Designing a nanobody against an RlpA-like barrel protein

How can a binder cover a patch of aromatic and aliphatic side chains without stranding the polar groups among them? That is the problem posed by this site on an RlpA-like double-psi beta-barrel domain-containing protein from Agaricomycetes. All structures here are models, so every effect on binding is a prediction, not a measurement.

Target sequence: MSSHFSHFTLQLIVPLAGLGACGIVNKDTDYIAAVSHLLFDNYPGYKGGNPNNNPMCGRKVTATYKGKSVTVALTDRCEGCAVTDLDFSPSAFNQLADFALGRLSGVTWVWN

Starting nanobody: EVQLVESGGGLVQAGGSLRLSCVASGISLSGNPLAWYRQPPGNERDWVATIMDDMTFYADSVKGRFTVSRDNAKNTLYLQMNSLEPEDTATYYCWDDFNRIWGQGTLVTVSS

Folding the sequences together gives this model.
Amino acid sequence: MSSHFSHFTLQLIVPLAGLGACGIVNKDTDYIAAVSHLLFDNYPGYKGGNPNNNPMCGRKVTATYKGKSVTVALTDRCEGCAVTDLDFSPSAFNQLADFALGRLSGVTWVWN
Amino acid sequence: EVQLVESGGGLVQAGGSLRLSCVASGISLSGNPLAWYRQPPGNERDWVATIMDDMTFYADSVKGRFTVSRDNAKNTLYLQMNSLEPEDTATYYCWDDFNRIWGQGTLVTVSS
């Protein structure tokens, strides 16, 4: 196979401390991420209305980058994300790579 | 040679059904996040449905009418479209998110 395309998810930093879509105050030191609005809004069992009631809230995912892994709770909704992107907290991002990089290509993740 | 080939599009009356197929060659779809998008005439390409592992996600406009599925043995992604309406008229594309490749598209026309 001569053609090889990197699998990637675009990661952006979640804004500092604030109330997320799940009704939880997100902190930079928490192991958390925002998921694409396309997955959040259409999550199985979510009926709309109050976003705090989305069954996705608090669900764990495990992300892997170049042999490093981190498990995070999903606590927020990302409007600017592609379907499979995750926006990590700084503490979670640093488990995968230097926070100063800002964006990682080739992150894979699975639902726990 | 790596490619995704959609088929099953055509002309159908409102209320009818179609099943789209997307067959991959040169790559395996197994384990990959896969999606269907559609582009209505003169409009942007819109997300329709995603399958990730055992979870499926649907745009509000197609929930309850469309079903995405895959058959890993046949290296094929499917979209079952029921209760079709004229607003479903579009070119439908499959997308392999891991390999970052599009299919060529298959035209669906829904007449009144």
């Amino acid at each position: 196979m001569s053609s090889h395309f990197s699998h990637f998810t675009l990661q952006l930093i979640v804004p500092l401390a604030g109330l997320g879509a799940c009704g939880i105050v997100n902190k930079d030191t928490d192991y958390i991420a925002a998921v694409s609005h396309l997955l959040f809004d259409n999550y199985p069992g979510y009926k709309g209305g109050n976003p705090n009631n989305n069954p996705m809230c608090g669900r764990k995912v495990t992300a892997t980058y170049k042999g490093k892994s981190v498990t995070v709770a999903l606590t927020d909704r990302c409007e600017g994300c592609a379907v499979t992107d995750l926006d990590f907290s700084p503490s979670a991002f640093n488990q995968l790579a230097d926070f100063a990089l800002g964006r990682l290509s080739g992150v894979t993740w699975v639902w726990n | 040679e790596v490619q995704l080939v959609e088929s099953g599009g055509g002309l159908v009356q409102a209320g009818g059904s179609l099943r789209l197929s997307c067959v991959a060659s040169g790559i395996s779809l197994s384990g990959n996040p896969l999606a269907w998008y559609r582009q209505p005439p003169g409009n942007e390409r819109d997300w329709v449905a995603t399958i990730m592992d055992d979870m499926t996600f649907y745009a509000d406009s197609v929930k309850g009418r469309f079903t995405v599925s895959r058959d890993n043995a046949k290296n094929t992604l499917y979209l079952q479209m029921n209760s079709l309406e004229p607003e479903d008229t579009a070119t439908y594309y499959c997308w392999d998110d891991f390999n970052r490749i599009w299919g060529q598209g298959t035209l669906v026309t829904v007449s009144s």

Numbering runs sequentially along each chain, without an antibody scheme. In the starting model, the binder's CDR2 lies across the target's helical Leu39 and Asn42, loop residues Tyr43, Pro44, Val83 and Thr84, and strand residues Trp109 and Trp111. CDR1, CDR3 and the framework add further contacts. Each design mutates the current lead, initially this starting nanobody, and is compared with it.

What does D53Y+D97F do? The binder's Asp53, in CDR2, grazes the target's Trp111, while Asp97, in CDR3, hydrogen-bonds to the target's Thr84.

Result: The design ranks worse and is dropped. No reliable pose emerges. Phenylalanine cannot make the side-chain hydrogen bond that aspartate can, which may matter, but either mutation could be responsible.

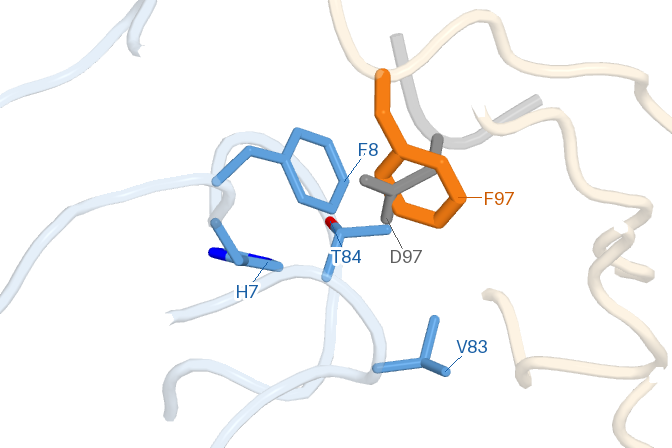
D97F near the target's His7, Phe8, Val83 and Thr84, with the old side chain gray, the new one orange and target residues blue. The close-ups each come from a single predicted structure, whose polar contacts are dashed; the text counts only contacts that most of the models share.

How does M55Q fare? Met55, in CDR2, rests against the target's Tyr43, Pro44 and Trp111.

Result: Predicted affinity decreases sharply, and the complex cannot be modeled with confidence. Glutamine is similar in length to methionine, but its amide is probably a poor match for these largely nonpolar rings. Met55 stays.

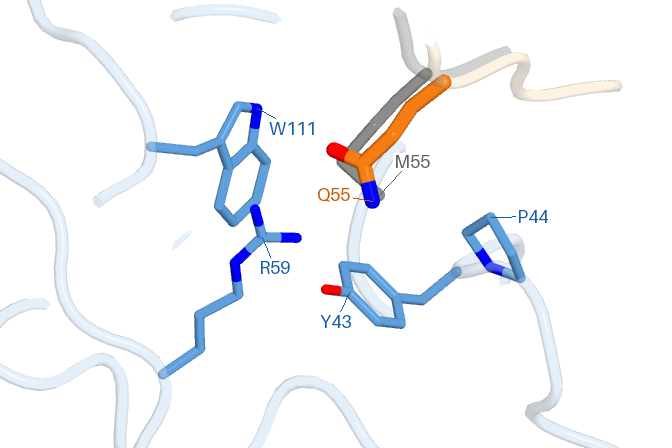
M55Q with the target's Tyr43, Pro44, Arg59 and Trp111.

What follows from P33L? Pro33, in CDR1, sits against the target's Thr84.

Result: The design underperforms badly in silico and is set aside. With no trustworthy pose, the cause is uncertain. Leucine is larger and lacks proline's backbone restraint, so it may crowd the contact or loosen the loop.

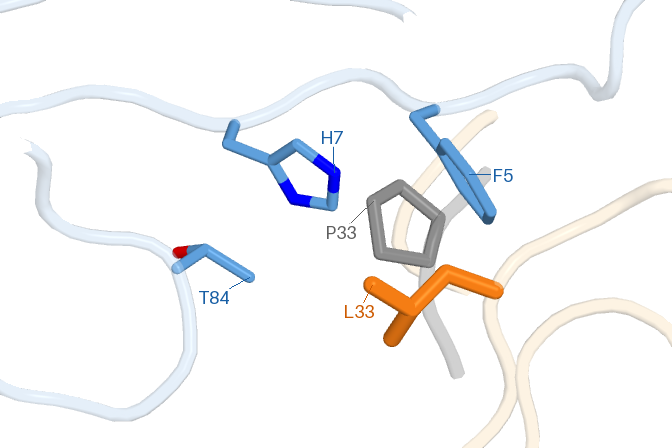
P33L with the target's Phe5, His7 and Thr84.

What is the effect of F57Y+Y58I in CDR2? Phe57 contacts the target's Leu39, Asn42, Tyr43 and Pro44, whereas Tyr58 only brushes Asn42.

Result: The pair is expected to hurt greatly and is not kept. The binder's placement becomes uncertain. An added hydroxyl might fit poorly at position 57, or losing the ring at 58 might disturb the binder itself; this design cannot separate the two.

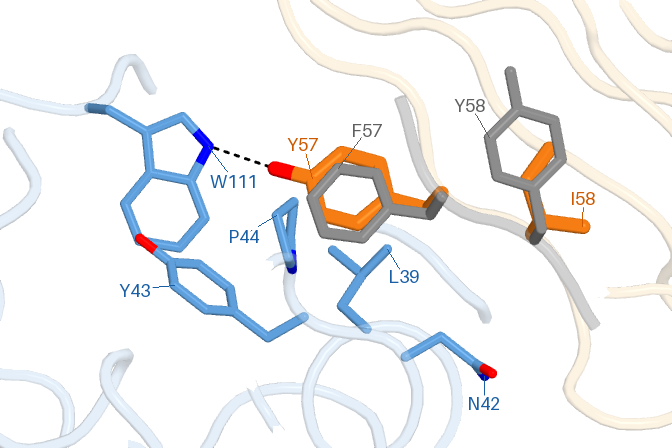
F57Y+Y58I with the target's Leu39, Asn42, Tyr43, Pro44 and Trp111.

What happens with D53Q? The binder's Asp53 makes only glancing contact with the target's Trp111.

Result: Predicted affinity increases greatly, and this design becomes the current lead. Gln53 lies against the target's Val110 and Trp111 and hydrogen-bonds to the Trp111 backbone. The pose shifts, and the binder's Phe57 now reaches Trp111 too. Glutamine is longer than aspartate, uncharged and able to donate hydrogen bonds, which probably lets it engage this strand.

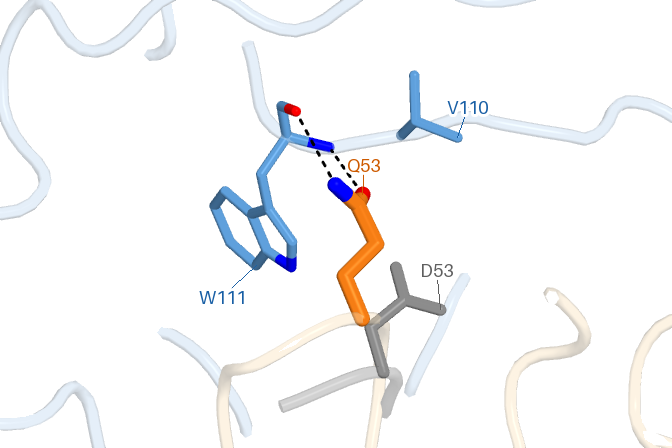
D53Q with the target's Val110 and Trp111.

How does T56N+A59M compare? Both positions are in CDR2 at the rim of the interface, Thr56 skimming the target's Pro44 and Ala59 its Asn42.

Result: The design ranks better, and both mutations join the current lead. Asn56 and Met59 make the same faint contacts as before, so contacts do not explain the gain, and neither mutation can be credited alone.

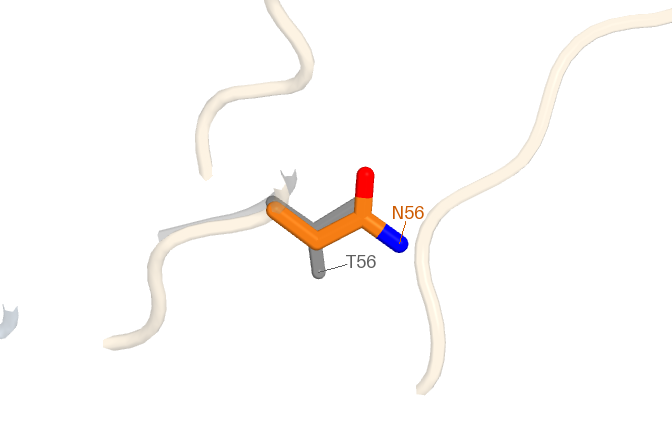
T56N, with no target residue close enough to draw.

What does N99H do? Asn99, in CDR3, has no persistent contact with the target.

Result: The ranking is about the same, and Asn99 is retained. Histidine finds no lasting partner either, consistent with a position that lies outside the interface.

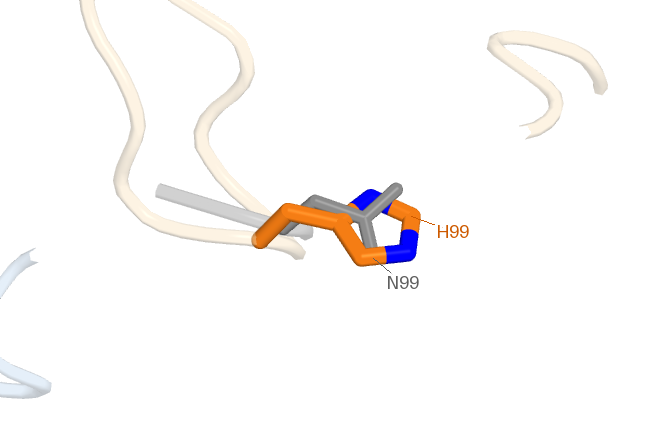
N99H, with no target residue near enough to show.

What comes of D97E+R100Y in CDR3? Asp97 hydrogen-bonds to the target's Thr84, and Arg100, which met Phe8 in the starting model, now lightly touches the target's His4 and Ser6.

Result: The pair is expected to reduce affinity substantially and is discarded. Glu97 keeps the bond to Thr84, but Tyr100 has no stable contact. Elsewhere, the binder's Trp47 loses the target's Val83, and its Gln53 loses Val110. The longer acid, the missing arginine or both may unsettle how the binder sits.

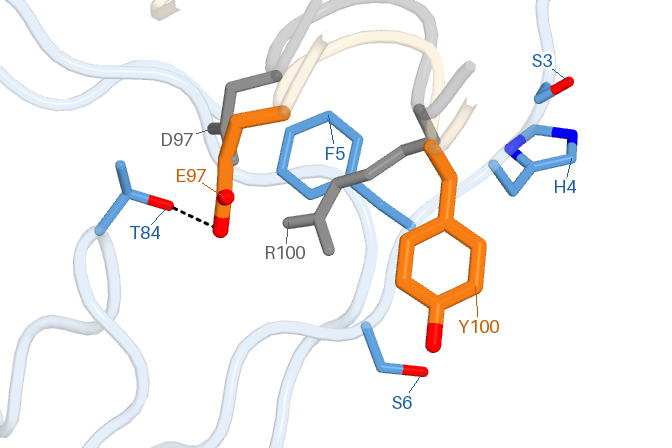
D97E+R100Y with the target's Ser3, His4, Phe5, Ser6 and Thr84.

How does F57W perform? The binder's Phe57 now nestles against the target's Leu39, Tyr43, Pro44 and Trp111.

Result: It underperforms by a wide margin in silico, so Phe57 stays. Trp57 keeps those partners, touches Asn42 and hydrogen-bonds to the Leu39 backbone. These contacts do not account for the loss. The larger ring may fit only with strain, a reminder that extra contacts need not improve a design.

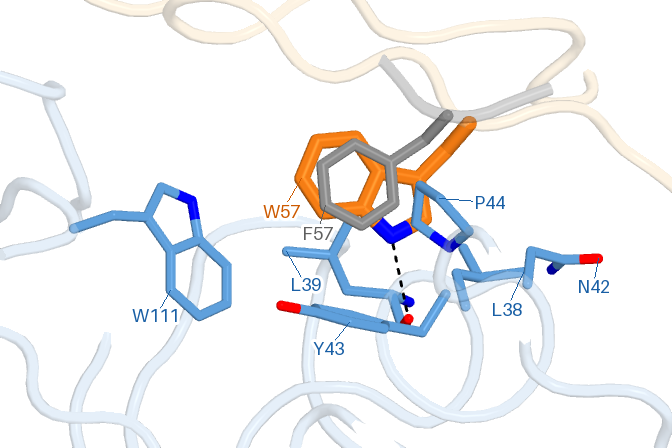
F57W with the target's Leu38, Leu39, Asn42, Tyr43, Pro44 and Trp111.

What about Y58F? The binder's Tyr58 is only marginally in touch with the target's Asn42.

Result: Predicted affinity is essentially unchanged, and the current lead keeps tyrosine. Phe58 grazes Asn42 in the same way, suggesting that the hydroxyl contributes little.

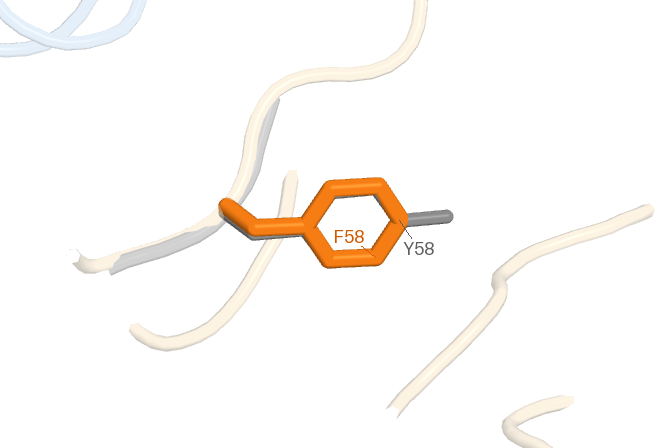
Y58F, with no target residue within drawing range.

What is the effect of D97N? The binder's Asp97 rests on the target's Thr84 and hydrogen-bonds to it.

Result: The design ranks far worse and is dropped. Asn97 preserves both the packing and the bond, so no lost contact explains this. Because asparagine is nearly the same shape as aspartate, the negative charge probably matters, either at the interface or within the binder.

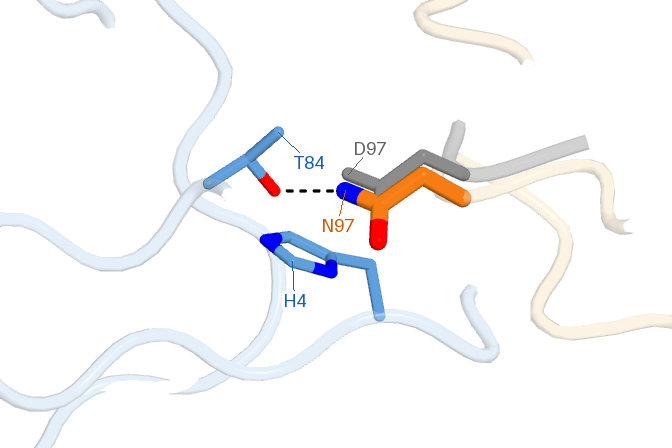
D97N with the target's His4 and Thr84.

How does D97S fare? It puts a small hydroxyl side chain where the binder's Asp97 bonds to the target's Thr84.

Result: The mutation is expected to hurt, and Asp97 remains. Ser97 leaves Thr84 and instead forms a hydrogen bond, involving backbone, with the target's His7. That exchange apparently does not make up for losing the carboxylate.

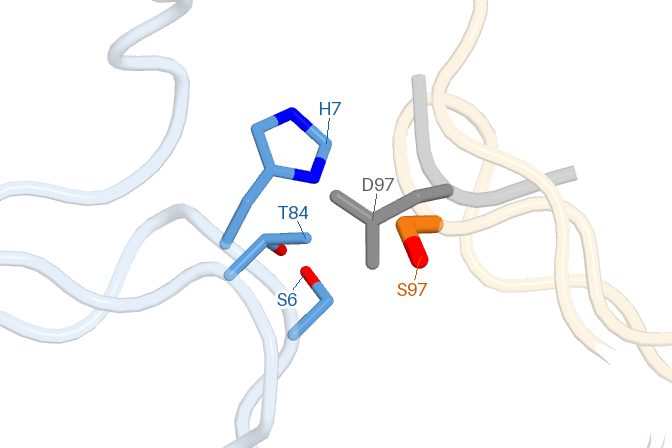
D97S with the target's Ser6, His7 and Thr84.

What does F57E+F98W do? Phe57 lies among the target's Leu39, Tyr43, Pro44 and Trp111, while Phe98, in CDR3, leans on the target's strand residue Thr108.

Result: Predicted affinity decreases steeply, no dependable pose is found, and neither mutation is kept. Burying a charge among nonpolar side chains at position 57 is a plausible cause, though the added bulk at 98 could contribute.

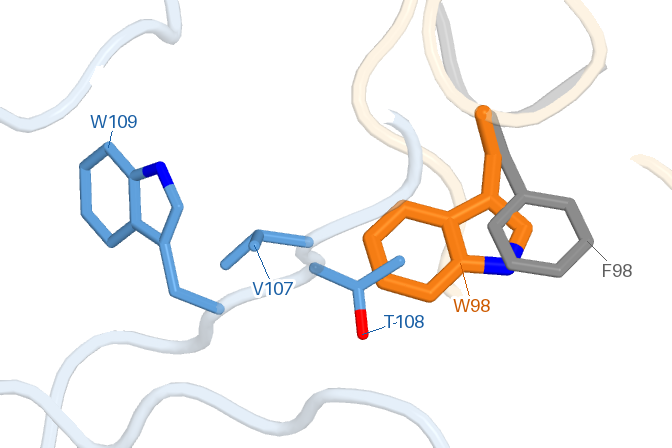
F98W, with the variant laid onto the earlier design's pose, beside the target's Val107, Thr108 and Trp109.

What follows from R100G? The binder's Arg100 just reaches His4 and Ser6 near the target's N terminus.

Result: The design underperforms severely in silico, so arginine stays. Gly100 only skims the target's His7. Such light contacts hardly explain so large a drop. Arginine may support the shape of CDR3, which glycine would make more flexible.

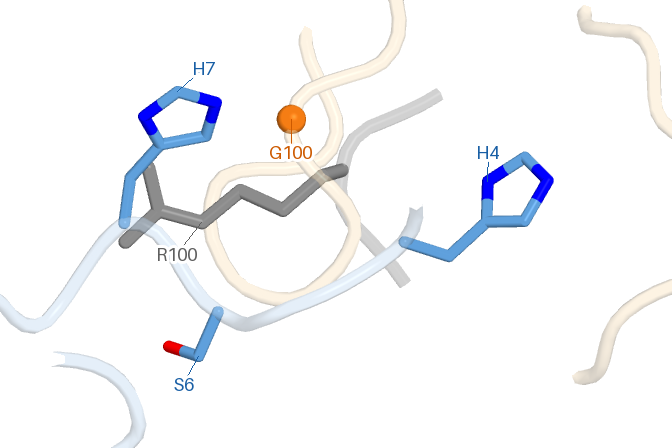
R100G with the target's His4, Ser6 and His7.

How does Q53D perform in the current lead, with Asn56 and Met59 present? The binder's Gln53 contacts the target's Val110 and Trp111 and bonds to the Trp111 backbone.

Result: The reversion is expected to reduce affinity greatly and is not adopted. Asp53 again merely grazes Trp111, without the hydrogen bond or the Val110 contact. This supports the inference that glutamine's reach and amide are what suit this strand.

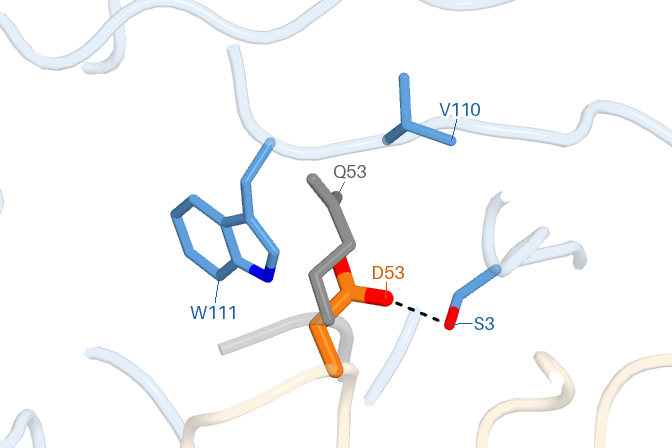
Q53D with the target's Ser3, Val110 and Trp111.

What happens with Q53D+R100Q? The binder's Gln53 engages the target's Val110 and Trp111, and its Arg100 brushes His4 and Ser6.

Result: The design ranks far worse and is set aside. The pose shifts: Asp53 hydrogen-bonds to the target's His4, while Gln100 contacts Phe5 and bonds to His7. The binder's Pro33 also picks up His4 and its Met52 meets Thr84, but its Phe98 loses Thr108. New contacts with the target's N terminus seem not to replace those with the strand. Since Q53D alone is already costly, the effect of R100Q remains unclear.

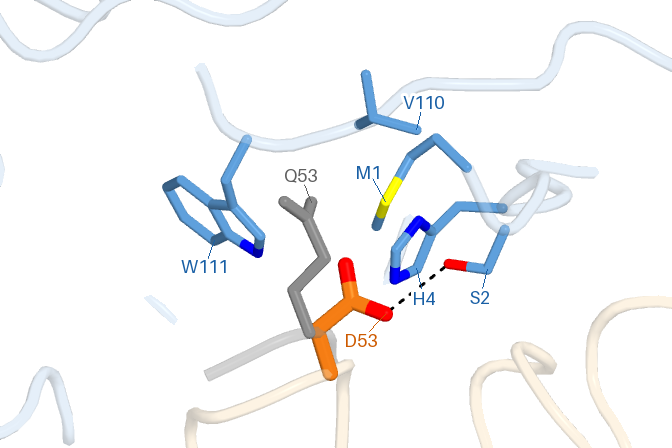
Q53D with the target's Met1, Ser2, His4, Val110 and Trp111.

What comes of Q53G+N56G in CDR2? Gln53 holds the target's Val110 and Trp111, whereas Asn56 has only a faint contact with Pro44.

Result: The pair is expected to hurt considerably and is discarded. The modeled pose is unreliable. Removing the Gln53 side chain is a likely cause, but the glycines could also loosen the loop.

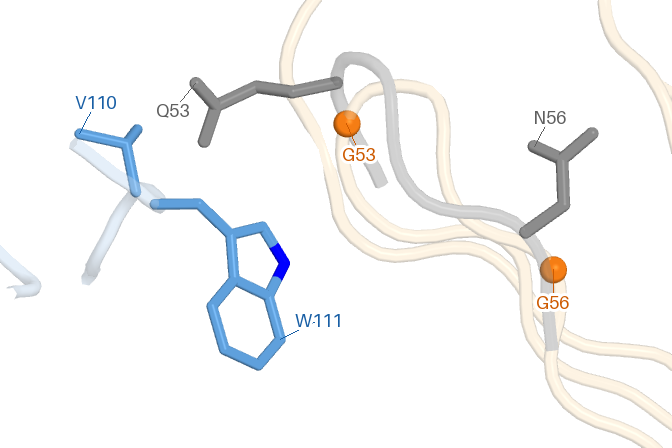
Q53G+N56G with the target's Val110 and Trp111.

How does F98I compare? The aromatic ring of the binder's Phe98 rests against the target's Thr108.

Result: The design outperforms the current lead in silico and replaces it. Ile98 still contacts Thr108, so the partner is unchanged. A smaller, branched side chain may fit the threonine more snugly or steady CDR3.

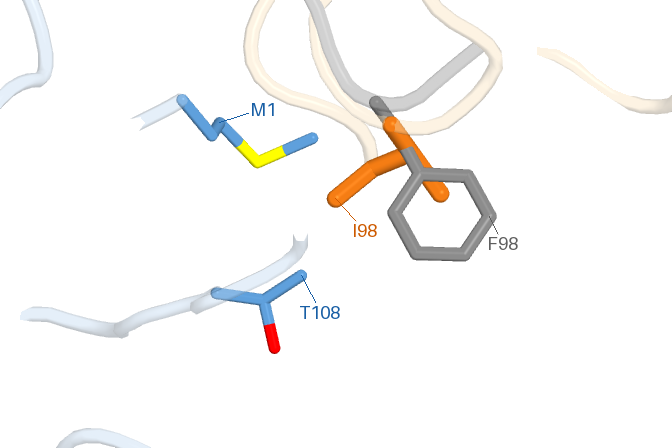
F98I with the target's Met1 and Thr108.

What does D97N do with Ile98 next door? The binder's Asp97 still contacts the target's Thr84 and hydrogen-bonds to it.

Result: Predicted affinity decreases, and Asp97 is kept. Asn97 again maintains both interactions with Thr84. A loss in both backgrounds strengthens the inference that the charge matters beyond the hydrogen bond.

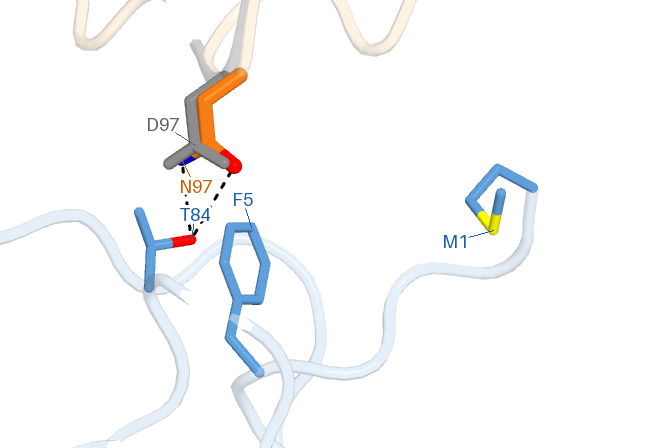
D97N with the target's Met1, Phe5 and Thr84.

The best design overall carries D53Q+T56N+A59M+F98I. It ranks far better than the starting nanobody, and its interface is predicted with confidence.

Final sequence: EVQLVESGGGLVQAGGSLRLSCVASGISLSGNPLAWYRQPPGNERDWVATIMQDMNFYMDSVKGRFTVSRDNAKNTLYLQMNSLEPEDTATYYCWDDINRIWGQGTLVTVSS

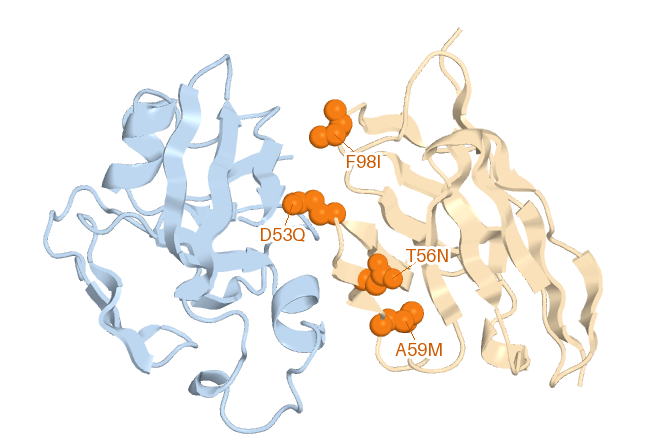
The final complex, with the target pale blue, the binder pale orange and side chains that differ from the start as orange spheres.

The predictions favor a binder that covers the target's Leu39, Tyr43, Pro44 and Trp111 with nonpolar side chains of the right size, here Met55 and Phe57. Beside these, they favor a long neutral amide, Gln53, that lies on the target's Val110 and Trp111 and bonds to the strand backbone. In CDR3 they favor a short acid, Asp97, facing the target's Thr84, and a branched aliphatic residue, Ile98, against Thr108.

The binder's Met52 covers the target's Trp109 and Trp111, its Trp47 covers Leu38, Asn42 and Val83, and its Lys63 bonds to Asn42, though none of these three binder positions is tested by mutation. The predictions also favor keeping the binder's Pro33, Arg100 and the Asn56 and Met59 pair, for reasons the contacts leave open, while positions 58 and 99 tolerate the substitutions tried singly. They weigh against aspartate at 53, a polar amide at 55, a larger ring at 57, loss of the charge at 97, and trading the strand contacts for contacts with the target's N terminus.